Editing a nanobody against an ArsR family regulator

The starting design is a nanobody (VHH) modelled against an ArsR family transcriptional regulator from a Candidatus Lokiarchaeota archaeon. None of the binders here has been made or tested, so every structure and outcome is a computed prediction.

Target: MQTSRKLARLFSALSDETRIQILKLLDDGELTVNDIRDVIGTSLPAISYQLRILSSADLVKYDKRGRKKFFRISDAHVKKILNQGLIHVGEELMDDDSELEIVA

Starting design: EVQLVESGGGVVQPGGSLRLSCAASGSVGTIRVMAWYRQAPGKQRELVALITRSGFIMSADSVKGRFTISRVNAKDTVYLQMNSLRPEDTALYYCYMIIRRRYDTPNYWGQGTLVTVSS

Modelled complex:
Amino acid sequence: MQTSRKLARLFSALSDETRIQILKLLDDGELTVNDIRDVIGTSLPAISYQLRILSSADLVKYDKRGRKKFFRISDAHVKKILNQGLIHVGEELMDDDSELEIVA
Amino acid sequence: EVQLVESGGGVVQPGGSLRLSCAASGSVGTIRVMAWYRQAPGKQRELVALITRSGFIMSADSVKGRFTISRVNAKDTVYLQMNSLRPEDTALYYCYMIIRRRYDTPNYWGQGTLVTVSS
């Protein structure tokens, strides 16, 4: 029962396109709120609100360094959940190290 | 100091193609995000496309199916292949990178390369 409620809250937090995009941005490392705002293209309060929802569901966490908060995905299980969802709904994952032929 | 070196801009007819490239030079650490932005006269700078180190891509709806972003991590270089160019793609295109270091979080912009699509 308690586990089912926690799981429902986790998927509820994942049920938003913007929050999925934030998680995808964080998949390979940490970013600040300003970095995420610059990429997503909305206001700082809007991004902070989305991060608060993700944090309350333990999907992201942050470390402070000086005056900045550096957000990251909470753990490897969150990354695995996201990837399995992408496989199920999408047809392919992007290759992390895919390269174009480069003639120097 | 990190410097972004852009190339590939120019003048092209509608329907044509251009390939932009941007390389980071200097003491470059891990580059988390590589991106292209553009700014047309009288408009705000907008994201064209980005690619993360893991390969996650976002692009503006106006360029989907026509522009392809890619990166070569070993060369700290990002590319933008622009096909089926239209006059509304005319803009100054900026390379942008998010780099993470232990004690700072520098973000870098290129100087811009001009793309003009006209007959």
């Amino acid at each position: 029962m308690q586990t089912s409620r926690k799981l429902a809250r986790l998927f509820s937090a994942l049920s938003d396109e913007t929050r999925i995009q934030i998680l995808k941005l964080l998949d390979d490392g940490e970013l600040t709120v300003n970095d995420i705002r610059d990429v997503i293209g909305t206001s700082l309060p809007a991004i902070s609100y989305q991060l608060r929802i993700l944090s309350s569901a333990d999907l992201v966490k942050y470390d402070k360094r000086g005056r900045k908060k550096f957000f990251r995905i909470s753990d490897a299980h969150v990354k695995k959940i996201l990837n399995q969802g992408l496989i199920h709904v999408g047809e392919e994952l992007m290759d992390d190290d895919s390269e174009l032929e480069i003639v120097a | 100091e990190v410097q972004l070196v852009e190339s590939g801009g120019g003048v092209v007819q509608p329907g044509g193609s251009l390939r932009l490239s941007c390389a980071a030079s200097g003491s470059v650490g891990t580059i988390r995000v590589m991106a292209w932005y553009r700014q047309a006269p009288g408009k705000q700078r907008e994201l064209v496309a980005l690619i993360t180190r893991s390969g996650f891509i976002m692009s503006a709806d106006s360029v989907k199916g026509r522009f392809t972003i890619s990166r070569v991590n070993a060369k700290d270089t990002v590319y933008l292949q622009m096909n089926s160019l239209r006059p509304e793609d005319t803009a100054l295109y900026y390379c942008y990178m998010i780099i993470r270091r232990r004690y700072d979080t520098p973000n870098y912009w290129g100087q811009g390369t001009l793309v003009t699509v006209s007959s």

Residues are numbered sequentially along each chain, not by an antibody scheme. In CDR1, the binder's R32 meets the target's loop at D28 and G29. In CDR2, R53 and S54 hydrogen-bond to target D28, while L50, F56 and M58 cover the target's Q21, K24, L25, V39 and I40. In CDR3, I98 lies against target L31 and D35, R100 and N107 make polar contacts with that aspartate, and T105 rests on target F70. From the framework, Y37 bonds to the backbone of target D38, and V72 touches target E99.

Every edit is in the binder. Each mutant is built from and compared with the parent, the best design up to that point.

1. Q: If we introduce S54Y, I98R and N107D, should we expect the binder to improve? A: No, expect a steep decline. The mutant cannot be placed reliably on the target. The parent's S54 bonds to target D28, I98 covers target L31, and N107 bonds to target D35. A charge at the nonpolar site or an acid beside D35 could each hurt, but their effects cannot be separated.

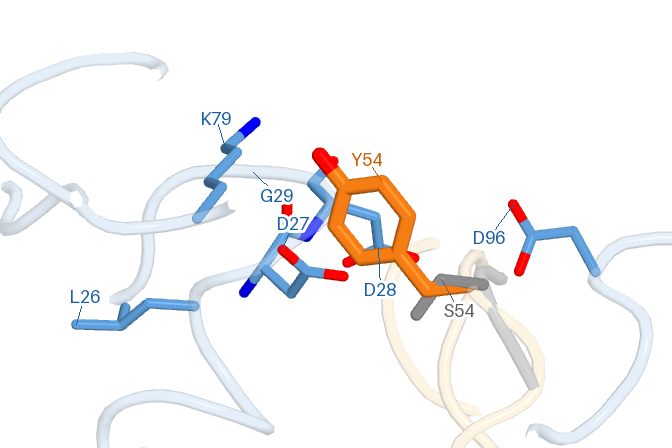
S54Y near target D27 and D28, with the mutant laid onto the parent's pose, the old side chain gray, the new one orange and target residues blue. Each close-up shows one of several predicted models, with close polar atoms joined by dashes; only those that persist from model to model count as bonds in the text.

2. Q: Does I98A affect how the binder binds the target? A: It seems to: predicted binding weakens greatly, and no dependable pose emerges. In CDR3, I98 lies against target L31 and D35. Alanine is probably too short to cover that surface.

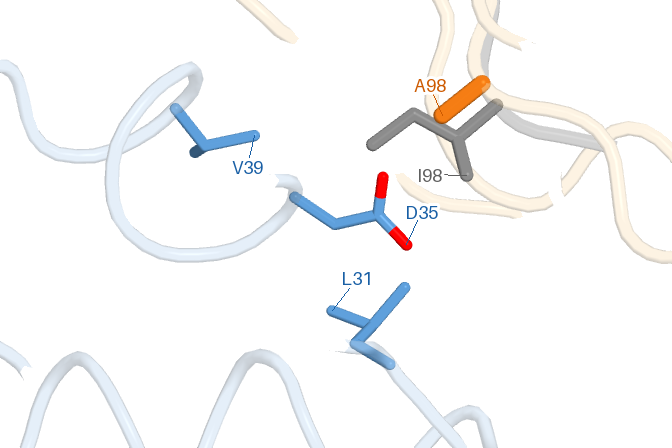
I98A with target L31, D35 and V39.

3. Q: Would V33I likely compromise the binder's hold? A: Unlikely; the hold would probably tighten. In CDR1, V33 has no consistent contact, whereas isoleucine, one carbon larger, reaches target L31 and V39. It plausibly fills a gap over this hydrophobic patch. The binder's M58 also gains target L25. This mutant becomes the parent.

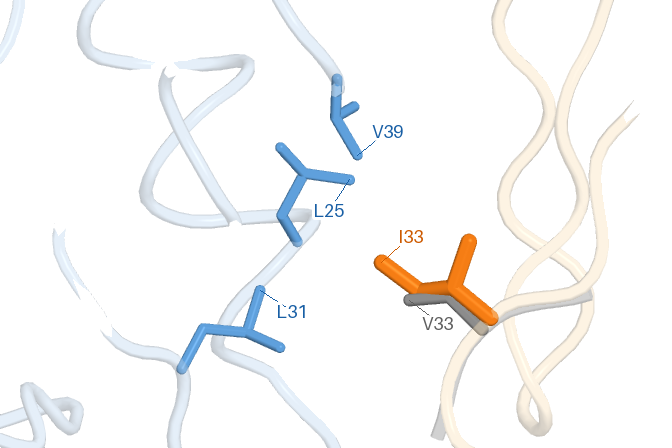
V33I with target L25, L31 and V39.

4. Q: Should we expect R101K to improve the binder? A: No, expect no meaningful change. Neither side chain at this CDR3 position steadily touches the target, and the charge is preserved. The binder moves, gaining target R65 through Y103 while T105 leaves target F70. The parent stays.

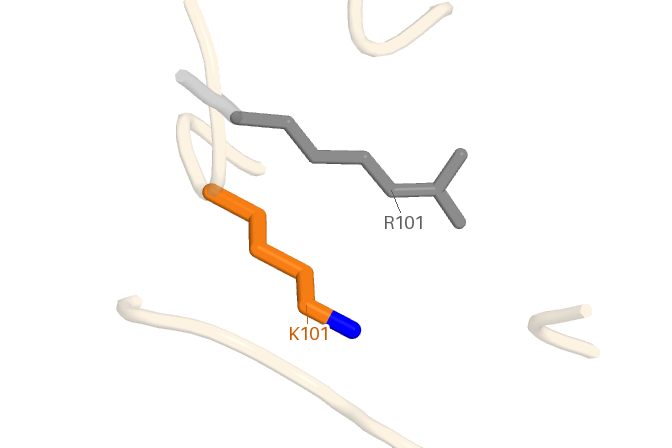
R101K, with no target residue near enough to draw.

5. Q: Does M58I affect binding? A: It seems to: predicted binding weakens, so the edit is dropped. In CDR2, methionine spans target Q21, L25 and I40; the shorter, branched isoleucine misses I40. The binder shifts, its F56 leaves target L25, and its R32 loses a salt bridge to target D28. With these neighbours, methionine's reach appears useful.

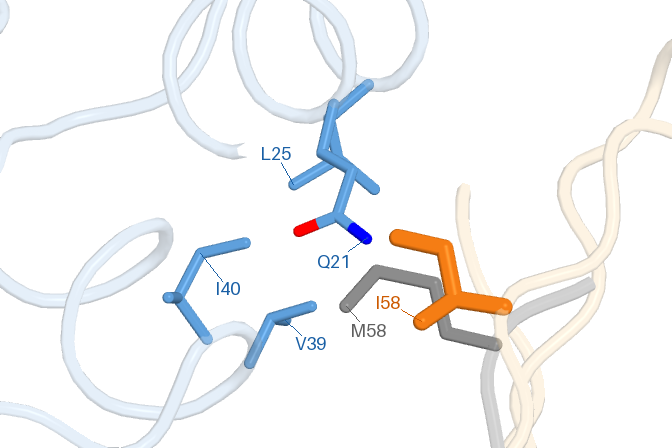
M58I with target Q21, L25, V39 and I40.

6. Q: Would F56W, M58I and Y103D together likely compromise the hold? A: Unlikely; it probably stays about the same. In a shifted pose, W56 keeps target K24, gives up L25, extends to N83, L86 and L93, and hydrogen-bonds to D27. However, the binder's I33 loses target L31 and its I98 loses target D35, which may cancel the gain. Position 103 makes no lasting contact either way. The parent is unchanged.

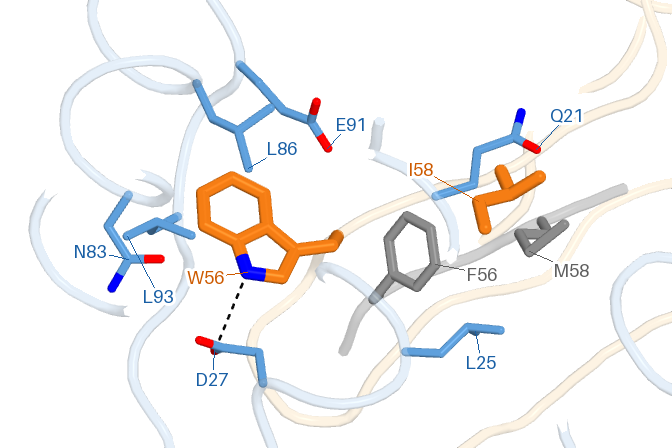
F56W and M58I with target Q21, L25, D27, N83, L86 and L93.

7. Q: If we introduce L50I, S54K and Y103D, should we expect improvement? A: Yes, improvement is expected. In CDR2, K54 keeps the backbone bond to target D28 and adds a salt bridge to D27, though it also comes near the target's like-charged K79. I50 retains target V39 but not L25, and D103 stays free of the target. The salt bridge is a plausible cause, although no edit is isolated. All three carry forward.

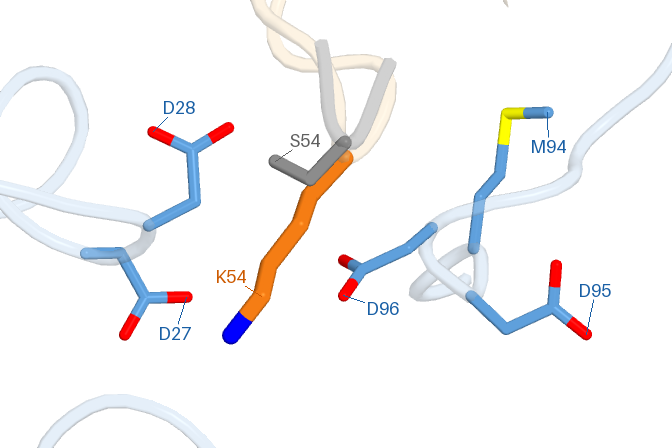
S54K with target D27, D28 and D96.

8. Q: Does F56W alone affect binding? A: It seems to: modelled binding weakens, and the parent stays. Phenylalanine touches target Q21, K24 and L25, but tryptophan keeps only K24 and L25. With M58 still present, it does not reach the surface it found in mutant 6, so its extra bulk apparently earns nothing.

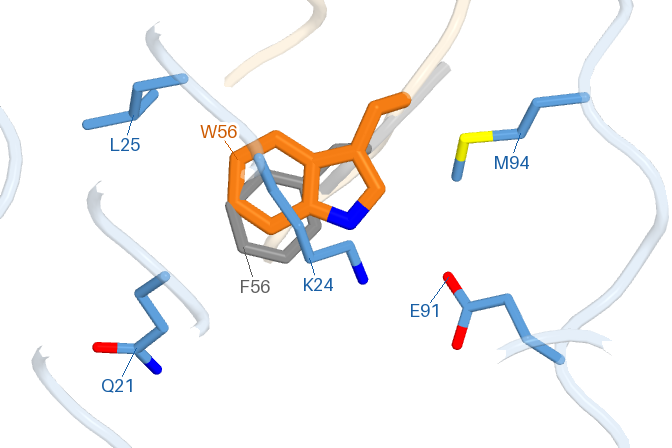
F56W with target Q21, K24 and L25.

9. Q: Would T52V, F56L and T105V likely compromise the hold? A: Yes, probably severely. In CDR2, L56 gives up the ring's packing against target Q21, K24 and L25, leaving a backbone bond to K24. In CDR3, V105 lacks the hydroxyl that can bond to target K68 and only grazes F70. V52, like threonine, makes marginal contact. The binder shifts, and blame cannot be assigned to one edit. None is kept.

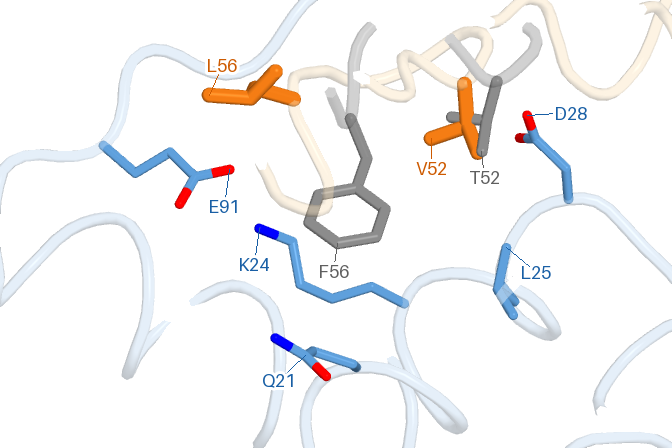
F56L and T52V with target Q21, K24, L25 and D28.

10. Q: Should we expect T52I to improve the binder? A: No, expect a large decline, with no trustworthy pose. T52 only brushes target L25 and D28, so its contacts explain little. Isoleucine may crowd the site, or the hydroxyl may help shape CDR2; the latter would also fit the valine in mutant 9.

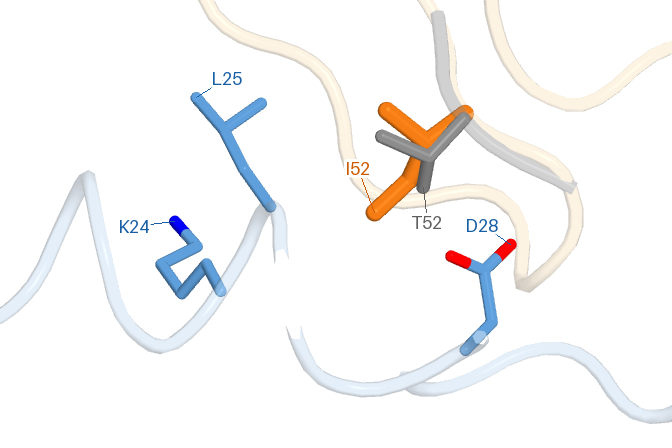
T52I with target K24, L25 and D28.

11. Q: Do R32K, K54I and N107L affect binding? A: They seem to: predicted binding weakens sharply, and the model cannot settle on a pose. The parent's R32 bonds to the target backbone at L25, D28, G29 and E30, a network lysine could hardly reproduce. The other edits remove the groups that pair with target D27 and D35. Any of these losses could contribute, and the parent stays.

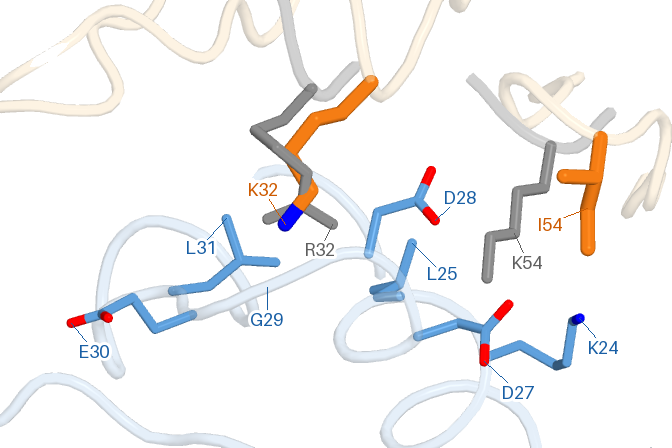
R32K and K54I with target L25, D27, D28, G29 and E30.

12. Q: Would R100E likely compromise the hold? A: Unlikely; it would probably tighten. In CDR3, arginine's salt bridge to target D35 disappears, and glutamate finds no steady partner. Elsewhere, the binder's I51, M58 and S70 gain target I102, L25 and E101 respectively, while I98 loses target L31. The local contacts do not explain the improvement, but that salt bridge appears dispensable. This mutant becomes the parent.

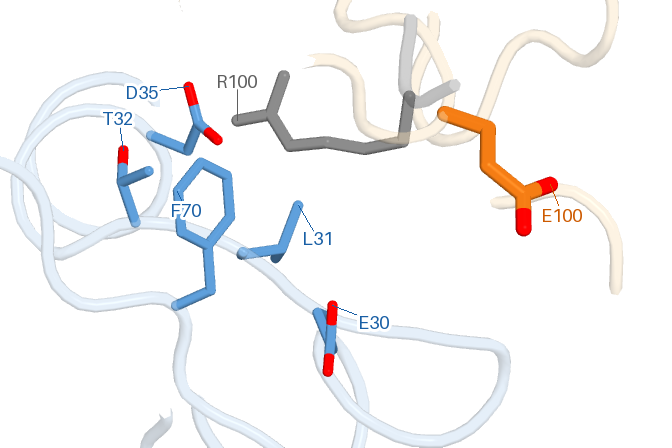
R100E with target E30, L31, D35 and F70.

13. Q: If we introduce K54P, Y96R and D103F, should we expect improvement? A: No, expect a major decline. Proline touches target D27 and D28 but cannot form lysine's salt bridge, and it may distort CDR2. In CDR3, R96 still bonds to target D38, now at its backbone, and F103 finds no partner. The binder shifts and its I33 leaves target V39. The lost charge pair is one suspect among several, and nothing is kept.

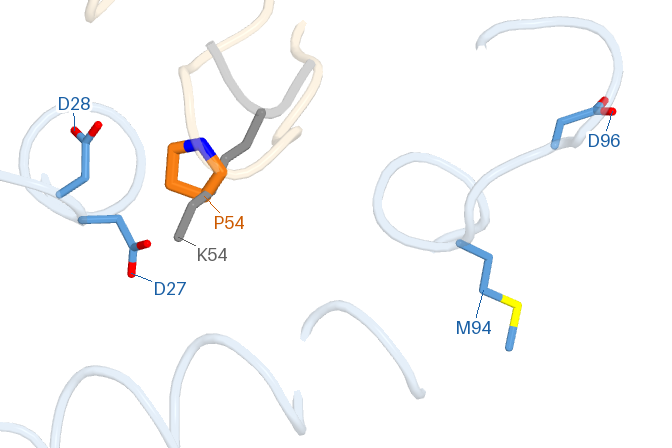
K54P with target D27 and D28.

14. Q: Do F56W, M58I and P106A affect binding? A: They seem to: predicted binding improves, and all three carry forward. The binder repositions, with W56 lying against target K24, D27, N83, L86, E91 and L93 and hydrogen-bonding to D27. I58 holds target Q21 and L25, while A106 in CDR3, like proline, makes no steady contact. F56W and M58I each hurt alone, so the shorter residue may let tryptophan settle into this site. The pair was neutral in mutant 6, however, so P106A or the intervening edits may matter too.

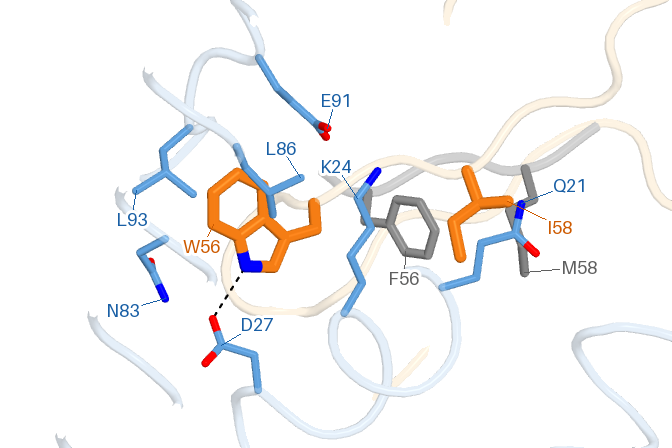
F56W and M58I with target Q21, K24, D27, N83, L86 and L93.

15. Q: Would I58Q likely compromise the hold? A: Yes, probably by a wide margin. Glutamine hydrogen-bonds to target Q21 but abandons L25. The binder's T52 also leaves target L25, and its W56 loses target N83. An exposed polar bond seems a poor trade for hydrophobic packing here, and I58 remains.

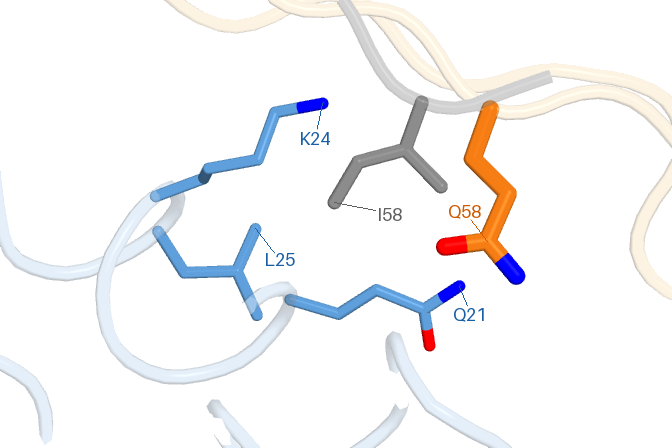
I58Q with target Q21, K24 and L25.

16. Q: Should we expect I50L, K54S and W56F to improve the binder? A: No, expect a decline. These edits restore starting residues. L50 regains target L25 and S54 bonds to target D28, but the salt bridge to D27 is gone, and F56 reaches only target Q21 and K24. The result is consistent with K54 and W56 being useful, without isolating either. The parent stays.

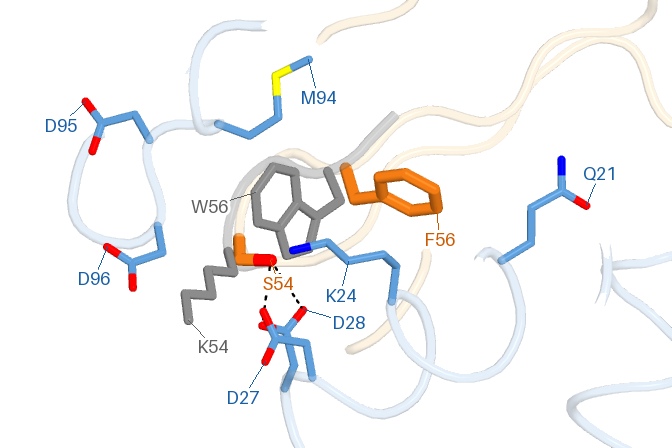
W56F and K54S with target Q21, K24, D27 and D28.

17. Q: Does N107L affect binding? A: It seems to: computed binding weakens, so N107 is retained. In CDR3, asparagine only skims target D38, and leucine skims D35. Farther away, the binder's R32 and K54 lose polar bonds to target D28. Leucine may be ill suited to these acidic neighbours, though such light contacts settle little.

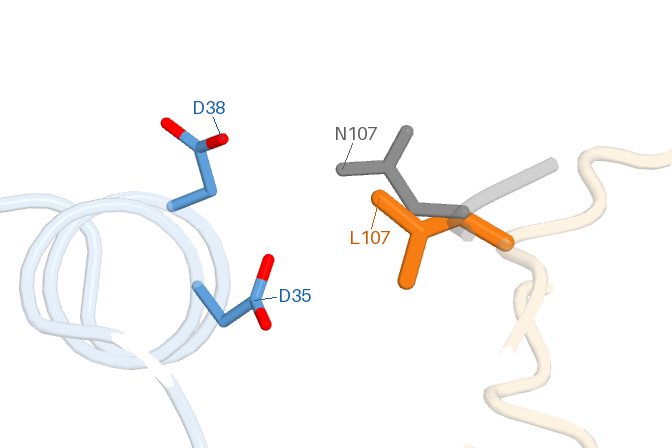
N107L with target D35 and D38.

18. Q: Would I51V, I58L and D104S likely compromise the hold? A: Yes, probably heavily. L58 loses target L25 and hardly reaches Q21. In CDR3, S104 keeps target F70 but forfeits the salt bridge to K68, while V51 in CDR2 loses a faint touch on target M94. The loss of L25 echoes mutant 15, although the other edits may share responsibility. All are dropped.

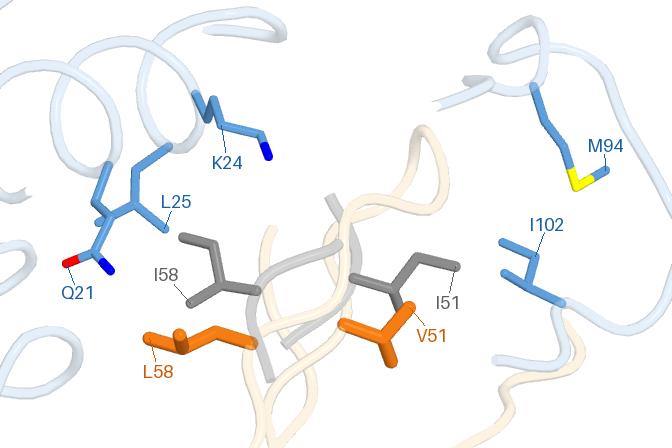
I58L and I51V with target Q21, L25 and M94.

19. Q: If we introduce K54Y, should we expect improvement? A: No, expect a decline. Tyrosine rests against target D28 and D96 but loses the salt bridge to D27 and the backbone bond to D28. The binder's R53 gains a salt bridge to target D96, apparently too little to compensate. This single edit supports a positive charge at position 54, and the parent stays.

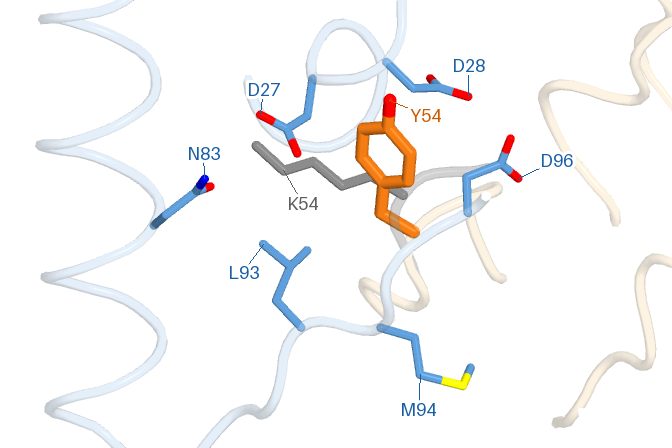
K54Y with target D27, D28 and D96.

The best design overall is mutant 14, which carries V33I, L50I, S54K, F56W, M58I, R100E, Y103D and P106A. It is predicted to bind far better than the start, with a confidently modelled interface.

Final design: EVQLVESGGGVVQPGGSLRLSCAASGSVGTIRIMAWYRQAPGKQRELVAIITRKGWIISADSVKGRFTISRVNAKDTVYLQMNSLRPEDTALYYCYMIIERRDDTANYWGQGTLVTVSS

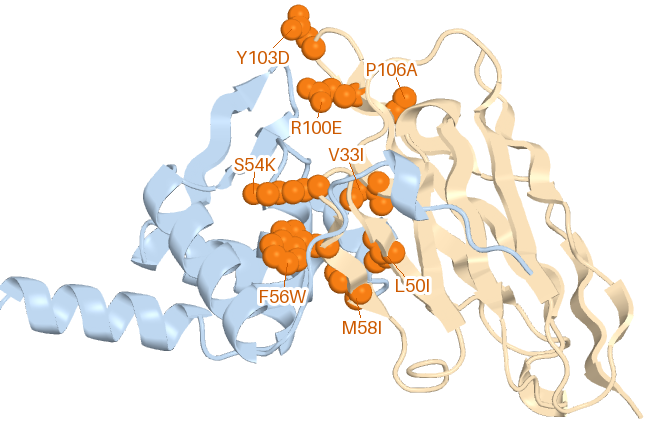
The final complex, with the target pale blue, the binder pale orange and side chains that differ from the start as orange spheres.

What does this target want from a binder? At its acidic D27 and D28 and the adjoining loop, the predictions favor positive charge and hydrogen bonding: arginine at binder position 32, lysine at 54, and backbone bonds from 53 and 54. R32 is supported mainly by its contacts, since it is never edited alone.

They also favor well-fitted hydrophobic side chains. Binder I58 covers target Q21 and L25, I98 covers target L31 and D35, and I50 covers target V39. I33 helps when introduced, though its contacts later fade. Tryptophan at 56 can span target K24, D27, N83, L86 and L93, but does so only in mutants that also have I58. At the edges, binder Y37 bonds to the target backbone at D38 and V39, D104 pairs with target K68, and T105 bonds to target D35.

The predictions argue against alanine at 98, isoleucine at 52, glutamine at 58, tyrosine at 54, leucine at 107, and making either F56W or M58I alone. They also prefer glutamate to arginine at 100, so a salt bridge is worth keeping only when the whole modelled interface benefits.